# A nanobody against a bacterial Cro/CI family regulator

The surface this nanobody covers is built from short stretches of helix and the loops beside them. It offers small hydrophobic side chains, exposed backbone and a pair of acidic residues, and it belongs to a bacterial transcriptional regulator of the Cro/CI family. Nothing here is measured: every structure and every effect on binding comes from computational prediction.

Target sequence: MKLNLKRIKAERIANGLTQADVAEALKITRSSYALRENGHTNWTIDNLTSFCKLIGLGPNEIGIFFLDNPFERSNKAG

Starting nanobody: QVQLVESGGGLVQAGGSLRLSCAASGFTFKIKSMRWYRQAPGKEREWVAAIRMTDGTTYYADSVKGRFTISRDNAKNTVYLQMNSLKPEDTAVYYCNVLARVGPGNFEHYWGQGTQVTVSA

Computed backbone of the complex, before any changes:
């Protein structure tokens, strides 16, 4: 399984959150968050769980961030 | 006590305009952002627009960019969604959402009851 970092960034932006906001919620520094969003540092399960809570998703919805999950693509596309 | 009250929904013909309001009251916590979502019958709820309450930065879903404008009243915890060039596809219940920082590292979402927008062909 591979984490979809573009989807993570899109969800952060869609929720009106800065990288600093997410970092505070994940209890890491803003620079550490930036490294994760850019793919230079791996996301932990704890990071992903906290991120899902922050953007209003349940823990069973974490699968939307994995590229090999074809289950559903809801979205704001025009 | 915390309340979110949406208003301004209604029936409008395609090409028309509506202005939604969301008033937040009773918050003792710092509000980080206010957001609009919508849900059409049989579909998943989707994000529409957001405004960061600390500096007024706005964000839009691609499907509404250029047609909808989110704005705020600086003196109040109230935001507006100006919806122009409405299409039948915009028909949905529109929900206000508040993201508030309720403690160090703790953020909570609050939802309003929704206001119906119906766009007839």
């Amino acid at each position: 399984m591979k984490l979809n970092l573009k989807r993570i960034k899109a969800e952060r932006i869609a929720n009106g959150l800065t990288q600093a906001d997410v970092a505070e919620a994940l209890k890491i520094t803003r620079s550490s968050y930036a490294l994760r969003e850019n793919g230079h540092t791996n996301w932990t399960i704890d990071n992903l769980t906290s991120f899902c809570k922050l953007i209003g998703l349940g823990p069973n919805e974490i699968g939307i961030f994995f590229l090999d999950n074809p289950f559903e693509r809801s979205n704001k596309a025009g | 006590q915390v309340q979110l009250v949406e208003s301004g929904g209604g029936l409008v013909q395609a090409g028309g305009s509506l202005r939604l309001s969301c008033a937040a009251s009773g918050f003792t916590f710092k509000i980080k952002s206010m957001r609009w979502y919508r849900q059409a019958p049989g579909k998943e709820r989707e994000w529409v627009a957001a405004i960061r309450m600390t500096d007024g930065t706005t964000y839009y879903a691609d499907s509404v960019k250029g047609r909808f404008t989110i704005s705020r009243d600086n003196a109040k915890n109230t935001v507006y969604l100006q919806m122009n060039s409405l299409k039948p596809e915009d028909t949905a219940v529109y929900y206000c959402n508040v993201l508030a920082r309720v403690g160090p590292g703790n953020f909570e979402h609050y939802w309003g009851q929704g206001t119906q927008v119906t766009v007839s062909a």

Residues are numbered sequentially along each chain, without an antibody numbering scheme.

In the starting model, the binder's Lys32 (CDR1) and Arg101 (CDR3) form salt bridges with the target's Asp21 and Glu24, respectively. The binder's Leu99 and Phe107 lie against the target's Leu54, while its CDR2 reaches the stretch from target Ile13 to Thr18. Each step applies several substitutions to the baseline, meaning the best design so far.

## CDR2 and the tip of CDR3

The first step, R35S/R52F/Y59K/G105E, scores below the starting design. In the baseline, binder Arg35 hydrogen-bonds to target Asn15, binder Arg52 rests on target Thr18, and binder Tyr59 covers target Ile13 and Gly16. The variant cannot be placed with confidence, so its contacts are unknown. A glutamate at 105 might be repelled by the target's nearby Glu24.

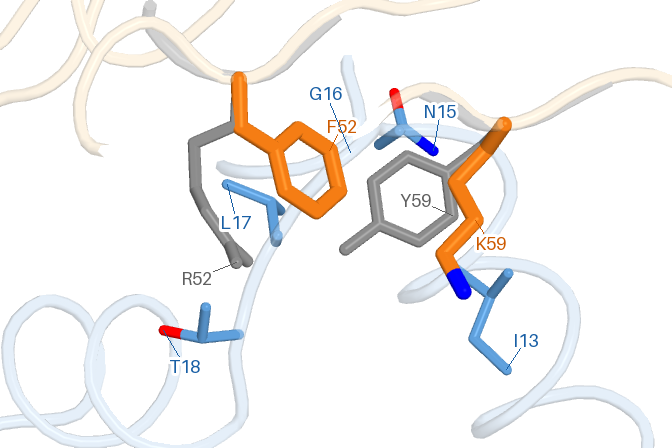
R52F and Y59K, overlaid on the earlier pose near target Ile13, Gly16 and Thr18, with old side chains in gray, new ones in orange and target residues in blue. Only one of the repeated predictions is pictured each time, with dashes for its possible hydrogen bonds; the text goes by what most predictions agree on, which may be fewer bonds.

A50L/Y59L/G105S/F107M also comes out behind in the prediction. It enlarges binder Ala50, which only grazes target Ala14, and removes two aromatic rings, including that of Phe107 against target Glu24, Ala25 and Leu54. No reliable pose emerges, but losing those flat packing surfaces is a plausible cost.

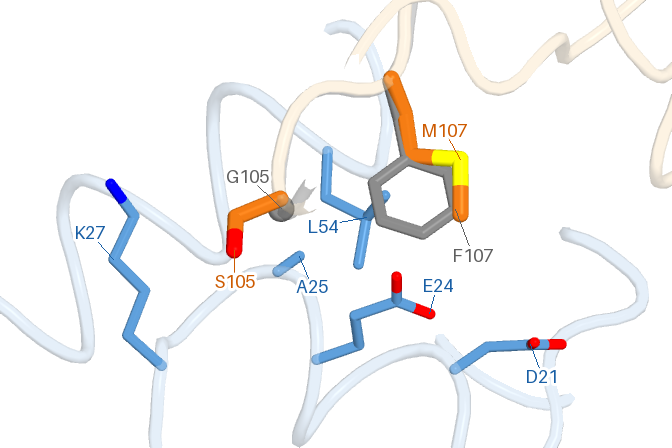
F107M and G105S, overlaid on the earlier pose beside target Glu24, Ala25 and Leu54.

Y59I/G105Y is expected to hurt binding. Isoleucine replaces the ring over target Ile13 and Gly16, and a bulky tyrosine replaces a CDR3 glycine that skims target Glu24 and Ala25. With the placement uncertain, either could be responsible.

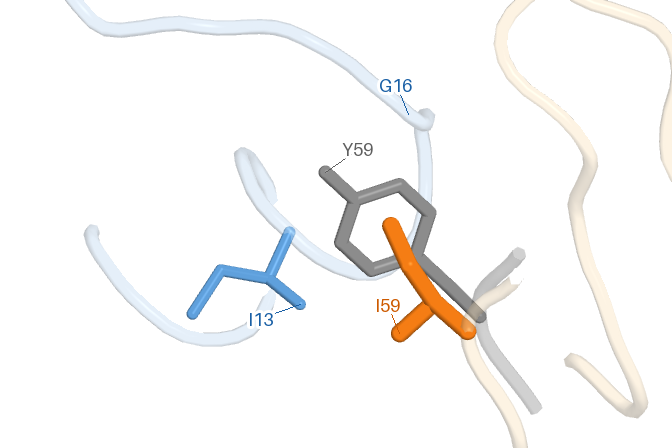
Y59I, with target Ile13 and Gly16.

With R52V/N106I, predicted affinity increases. In CDR2, the long, charged Arg52 that lay on target Thr18 gives way to a compact valine against target Gly16. A glycine leaves the backbone exposed, which may suit a short hydrophobic partner. Binder residue 106 has no lasting contact before or after, though an indirect effect on CDR3 is possible. Both substitutions enter the baseline.

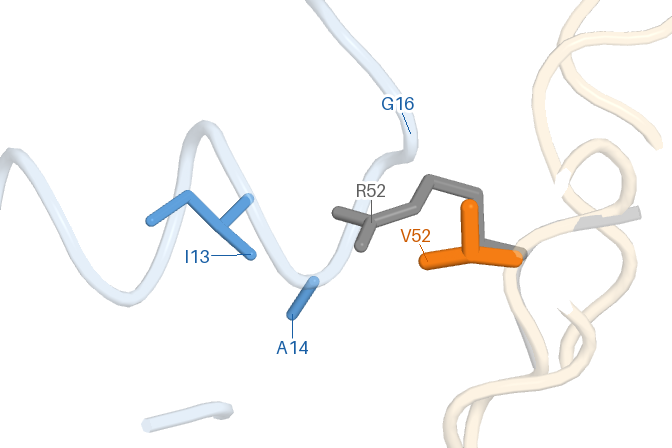
R52V, with the old binder overlaid on the new pose near target Ile13, Ala14 and Gly16.

## Around the target's Asn15 and Gly16

K32D/V52L/Y59F/G105Q scores far below this baseline and yields no dependable pose. The binder's Lys32 lies along target Gly16 and Leu17 and pairs with Asp21, so an aspartate there would set acid against acid. The step also alters Val52, Tyr59 and Gly105, whose backbone now hydrogen-bonds to target Glu24, so charge may be only part of the problem.

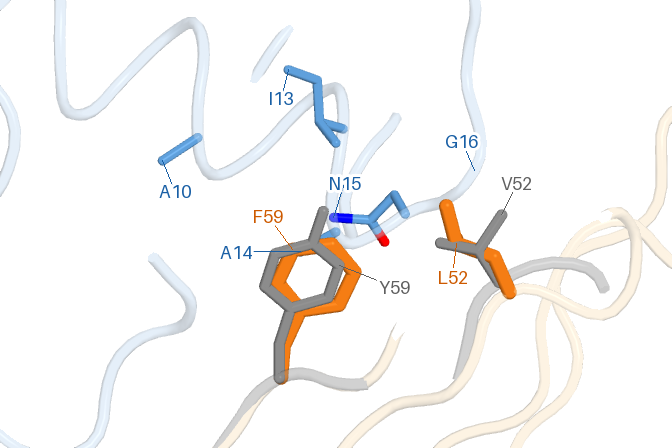
Y59F and V52L, overlaid on the earlier pose near target Ile13, Ala14 and Gly16.

S33L/H109E is predicted to bind much worse. Both original binder residues hydrogen-bond to the target's backbone: Ser33 at Asn15, and His109 at Leu54 and Gly56. Leucine's side chain cannot make such a bond, and glutamate is a poor partner for backbone carbonyls. These are inferences, since the model settles on no clear arrangement.

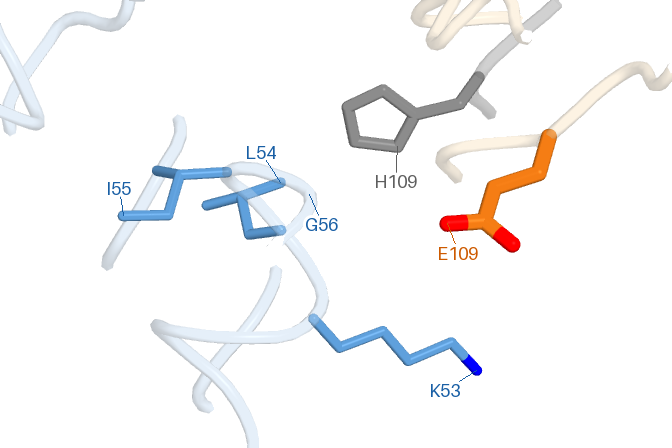
H109E, beside target Leu54, Ile55 and Gly56.

For S33A/Y59L, predicted affinity decreases. Binder Ala33 still touches target Asn15 but lacks serine's hydrogen bond, and Leu59 meets target Ala10 and Ala14 where tyrosine met Ile13 and Ala14. The whole binder shifts: its Tyr37 gains a hydrogen bond to the backbone of target Ile55, its Val52 reaches target Ile13, and its Lys32 leaves target Leu17. The new contacts apparently fail to make up for the old.

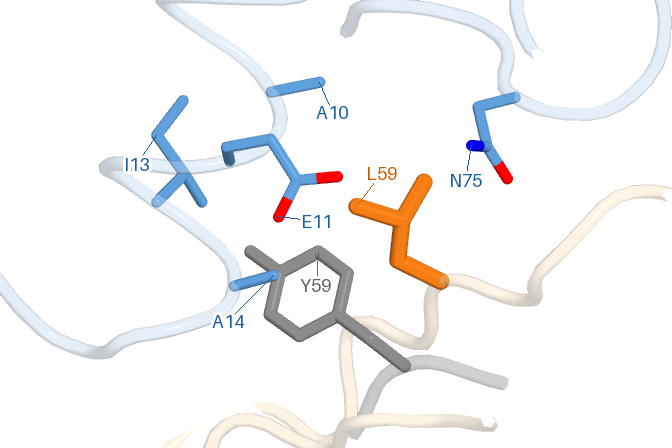
Y59L, with target Ala10, Ile13 and Ala14.

Y59F/G105Q scores below the baseline, with no trustworthy pose. Phenylalanine keeps the ring that covers target Ile13 and Ala14, so either the binder's tyrosine hydroxyl matters, or its Gly105 does, or both. Glycine may let CDR3 bend in a way that presents its backbone to target Glu24.

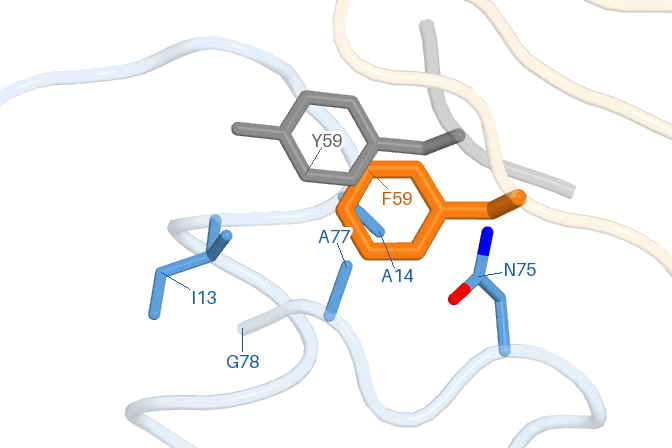
Y59F, near target Ile13, Ala14 and Asn75.

## CDR3 at Glu24, and the target's C-terminal tail

R35T/P104Y comes out far ahead in the prediction. Binder Tyr104 leans on target Glu24, which proline hardly reached, while Thr35 gives up arginine's hydrogen bond to target Asn15. Contacts also appear at the target's tail: binder Tyr59 meets Arg73, and binder Tyr60 forms a backbone-to-backbone hydrogen bond with Ser74 and rests against Lys76. The broader interface may explain the gain, though neither substitution can claim it alone. Both carry forward.

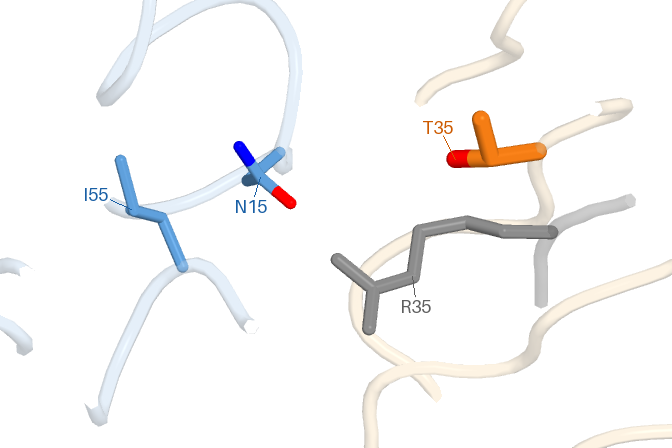
R35T, with target Asn15 and Ile55.

Y104F/G105L is expected to hurt considerably. It removes the hydroxyl from the binder ring on target Glu24 and puts a branched side chain on the glycine that bonds to the same residue. The loop may no longer fit, although the placement is too uncertain to show this.

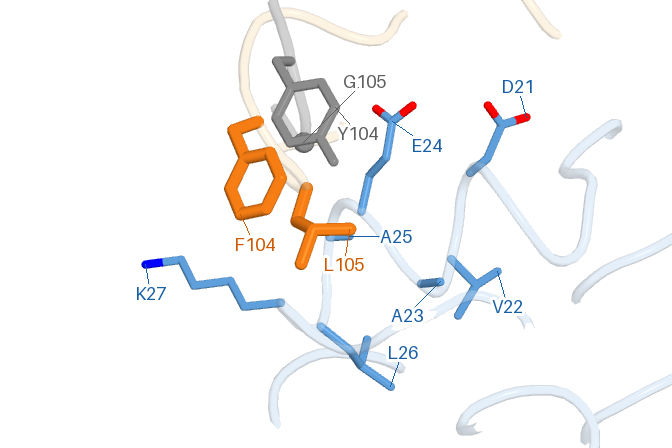
G105L and Y104F, overlaid on the earlier pose along the target from Asp21 to Lys27.

Predicted affinity decreases sharply with K32L/S33W/Y104N/F107M. The step removes the side chains that bond to target Asp21 and Asn15, along with the ring on target Glu24 and the ring spanning target Leu17, Asp21, Ala25 and Leu54. No convincing pose remains, and the effects cannot be separated.

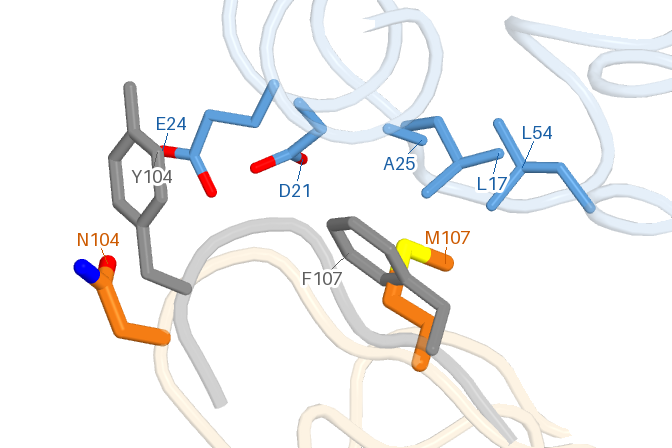
F107M and Y104N, overlaid on the earlier pose near target Leu17, Glu24, Ala25 and Leu54.

T57Y/Y59N/R101A/Y104H scores far below the baseline. The binder moves, and its new Tyr57 takes over target Ile13 and Ala14, while Asn59 only brushes Ala14 and loses tyrosine's reach to the tail. Binder Tyr60 lets go of the tail too. At target Glu24, binder His104 keeps contact, but the salt bridge from 101 and the backbone bond from Gly105 disappear. Both ends of the interface seem to loosen.

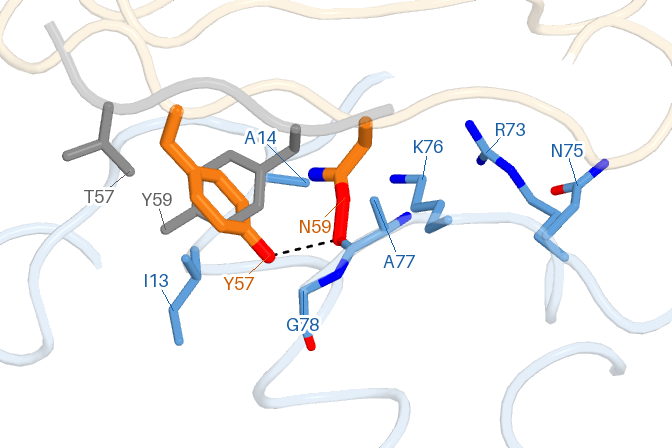
Y59N and T57Y, with target Ile13, Ala14, Arg73 and Asn75.

## The rim of the interface

K30N/G56N/T57S/E108T is predicted to bind better. These binder positions, spread over all three CDRs, have no persistent target contact before or after; the old Thr57 merely grazed target Asn75. Binder Tyr59 even loses its contact with target Arg73, so the contacts do not explain the gain. All four substitutions join the baseline.

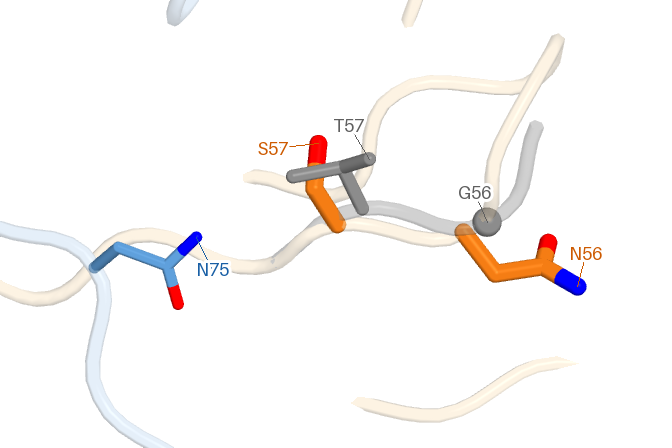
T57S and G56N, near target Asn75.

## The patch around Leu17, Asp21 and Leu54

L99G/R101E falls far behind in the prediction. Glycine strips away the binder side chain lying on target Asn15 and Leu17, and glutamate reverses the charge that paired with target Glu24. Lost packing and repulsion are both likely, though there is no firm pose to confirm them.

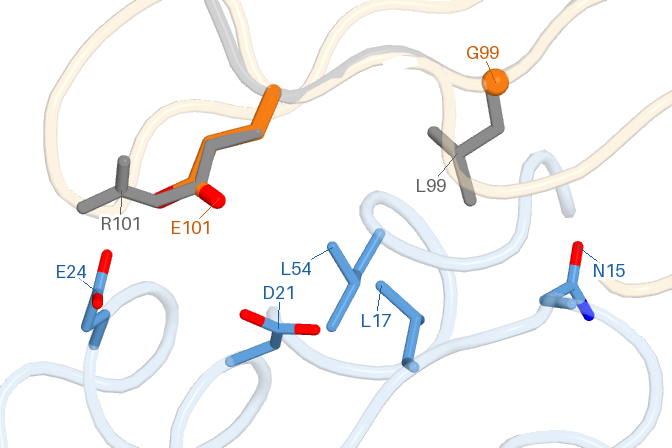
L99G and R101E, overlaid on the earlier pose near target Asn15, Leu17 and Glu24.

K32N/F107Y scores below the baseline. Binder Tyr107 keeps phenylalanine's packing and adds hydrogen bonds to target Asp21 and Glu24. Binder Asn32 bonds to the backbone of target Gly16, and framework Arg45 to that of target Gly56. However, lysine's packing and its salt bridge to Asp21 are gone, and the neutral hydrogen bonds may not repay that loss.

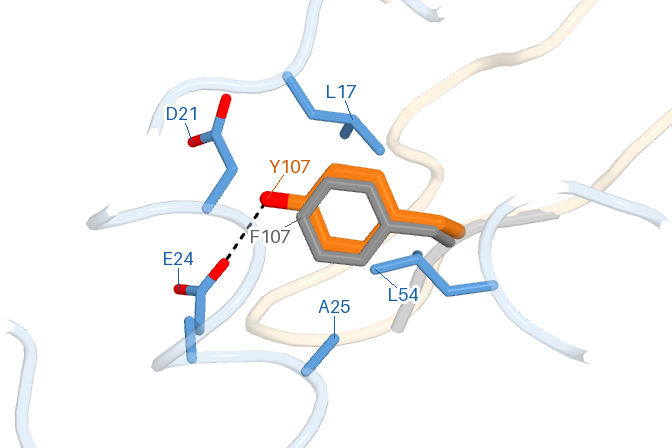
F107Y, among target Leu17, Asp21, Glu24, Ala25 and Leu54.

K32T/S57Q is also expected to hurt. Binder Thr32 touches target Gly16 and bonds to the backbone of Asn15, but no longer reaches Leu17 or Asp21. Binder Val52 picks up target Ala14, while position 57 stays out of contact. The missing salt bridge is a shared feature with the previous step, which strengthens the case for lysine.

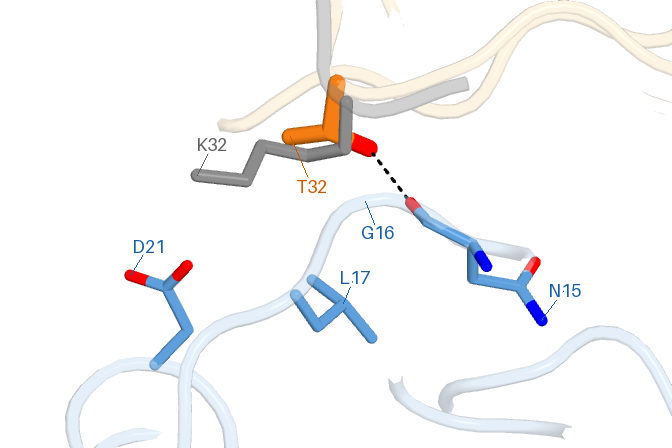
K32T, with target Asn15, Gly16, Leu17 and Asp21.

With S33Y/F107M, the design is predicted to bind far worse and cannot be positioned reliably. Tyrosine may be too large where binder Ser33 tucks against target Asn15, and flexible methionine may cover the patch from target Leu17 to Leu54 less well than a ring.

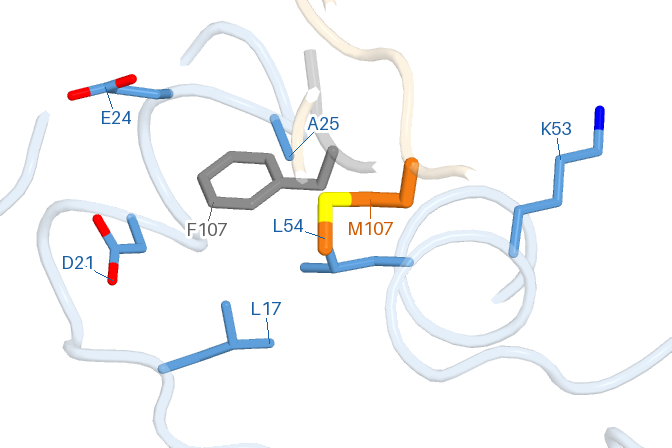
F107M, overlaid on the earlier pose near target Leu17, Ala25 and Leu54.

S33E/V52L/G103W/F107W brings a large decrease in predicted affinity. Every substitution adds bulk: at the binder residues facing target Asn15 and Gly16, at a glycine just within reach of target Glu24, and at the ring on target Leu54. Crowding is a reasonable guess, but the pose is unresolved.

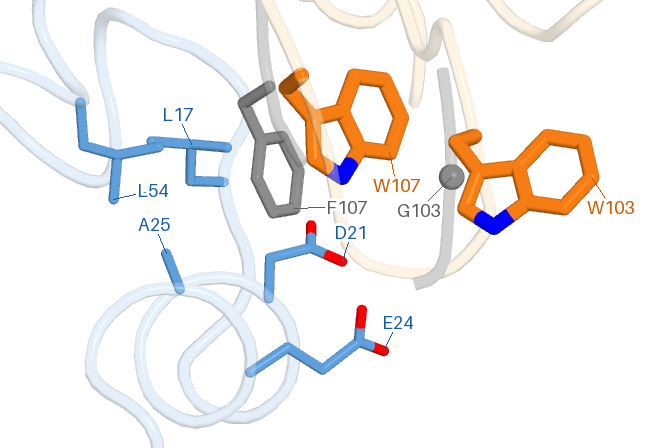
F107W and G103W, overlaid on the earlier pose near target Leu17, Glu24 and Leu54.

G103I/F107M scores far below the baseline. Binder Met107 retains target Leu17, Asp21 and Leu54 but misses Ala25, and Ile103 finds no stable partner. Although binder Arg101 gains a salt bridge to target Asp21, binder Tyr104 comes off Glu24 and binder Lys32 no longer lies on Gly16 and Leu17. The substitutions appear to unsettle the packing of their neighbours.

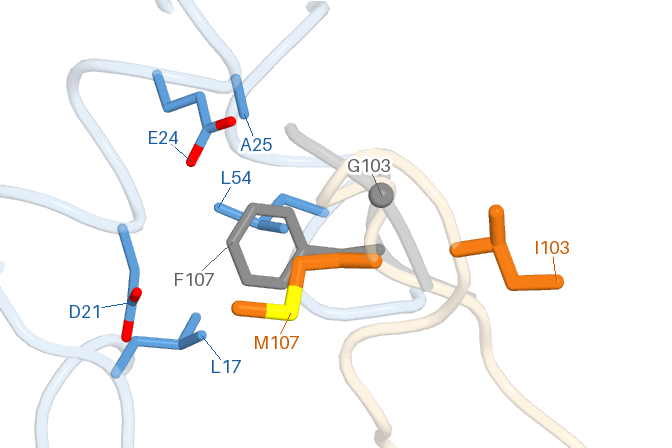
F107M and G103I, with target Leu17, Asp21, Glu24, Ala25 and Leu54.

## What the target asks of a binder

The best design combines R52V/N106I, R35T/P104Y and K30N/G56N/T57S/E108T. It scores far above the start, and its interface is predicted with confidence.

Final nanobody: QVQLVESGGGLVQAGGSLRLSCAASGFTFNIKSMTWYRQAPGKEREWVAAIVMTDNSTYYADSVKGRFTISRDNAKNTVYLQMNSLKPEDTAVYYCNVLARVGYGIFTHYWGQGTQVTVSA

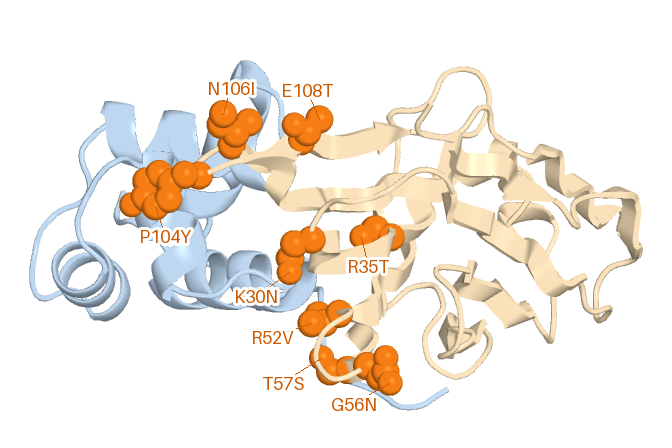
The final complex, with the target in pale blue, the binder in pale orange and side chains that differ from the start as orange spheres.

No substitution was tested alone, so these preferences rest on combinations and modelled contacts. The predictions favor positive charges opposite the target's acids, with binder Lys32 at Asp21 and binder Arg101 at Glu24. Around them they favor hydrophobic cover from the binder: Leu99 on target Leu17, Phe107 across target Leu17, Ala25 and Leu54, and Tyr104 on target Glu24.

Where the target exposes backbone, the preferred binder residues are a small hydrogen-bonding Ser33 at Asn15, a compact Val52 at Gly16, and His109 at Leu54 and Gly56. Binder Tyr59 links target Ile13 and Ala14 to the tail, which binder Trp47, Thr58, Tyr60 and Lys65 also hold.

The predictions argue against neutral or acidic replacements at binder positions 32 and 101, bulk at 33, and swapping out Tyr59 or Phe107. They also favor leaving glycine at 103 and at 105, whose backbone hydrogen-bonds to the target's Glu24.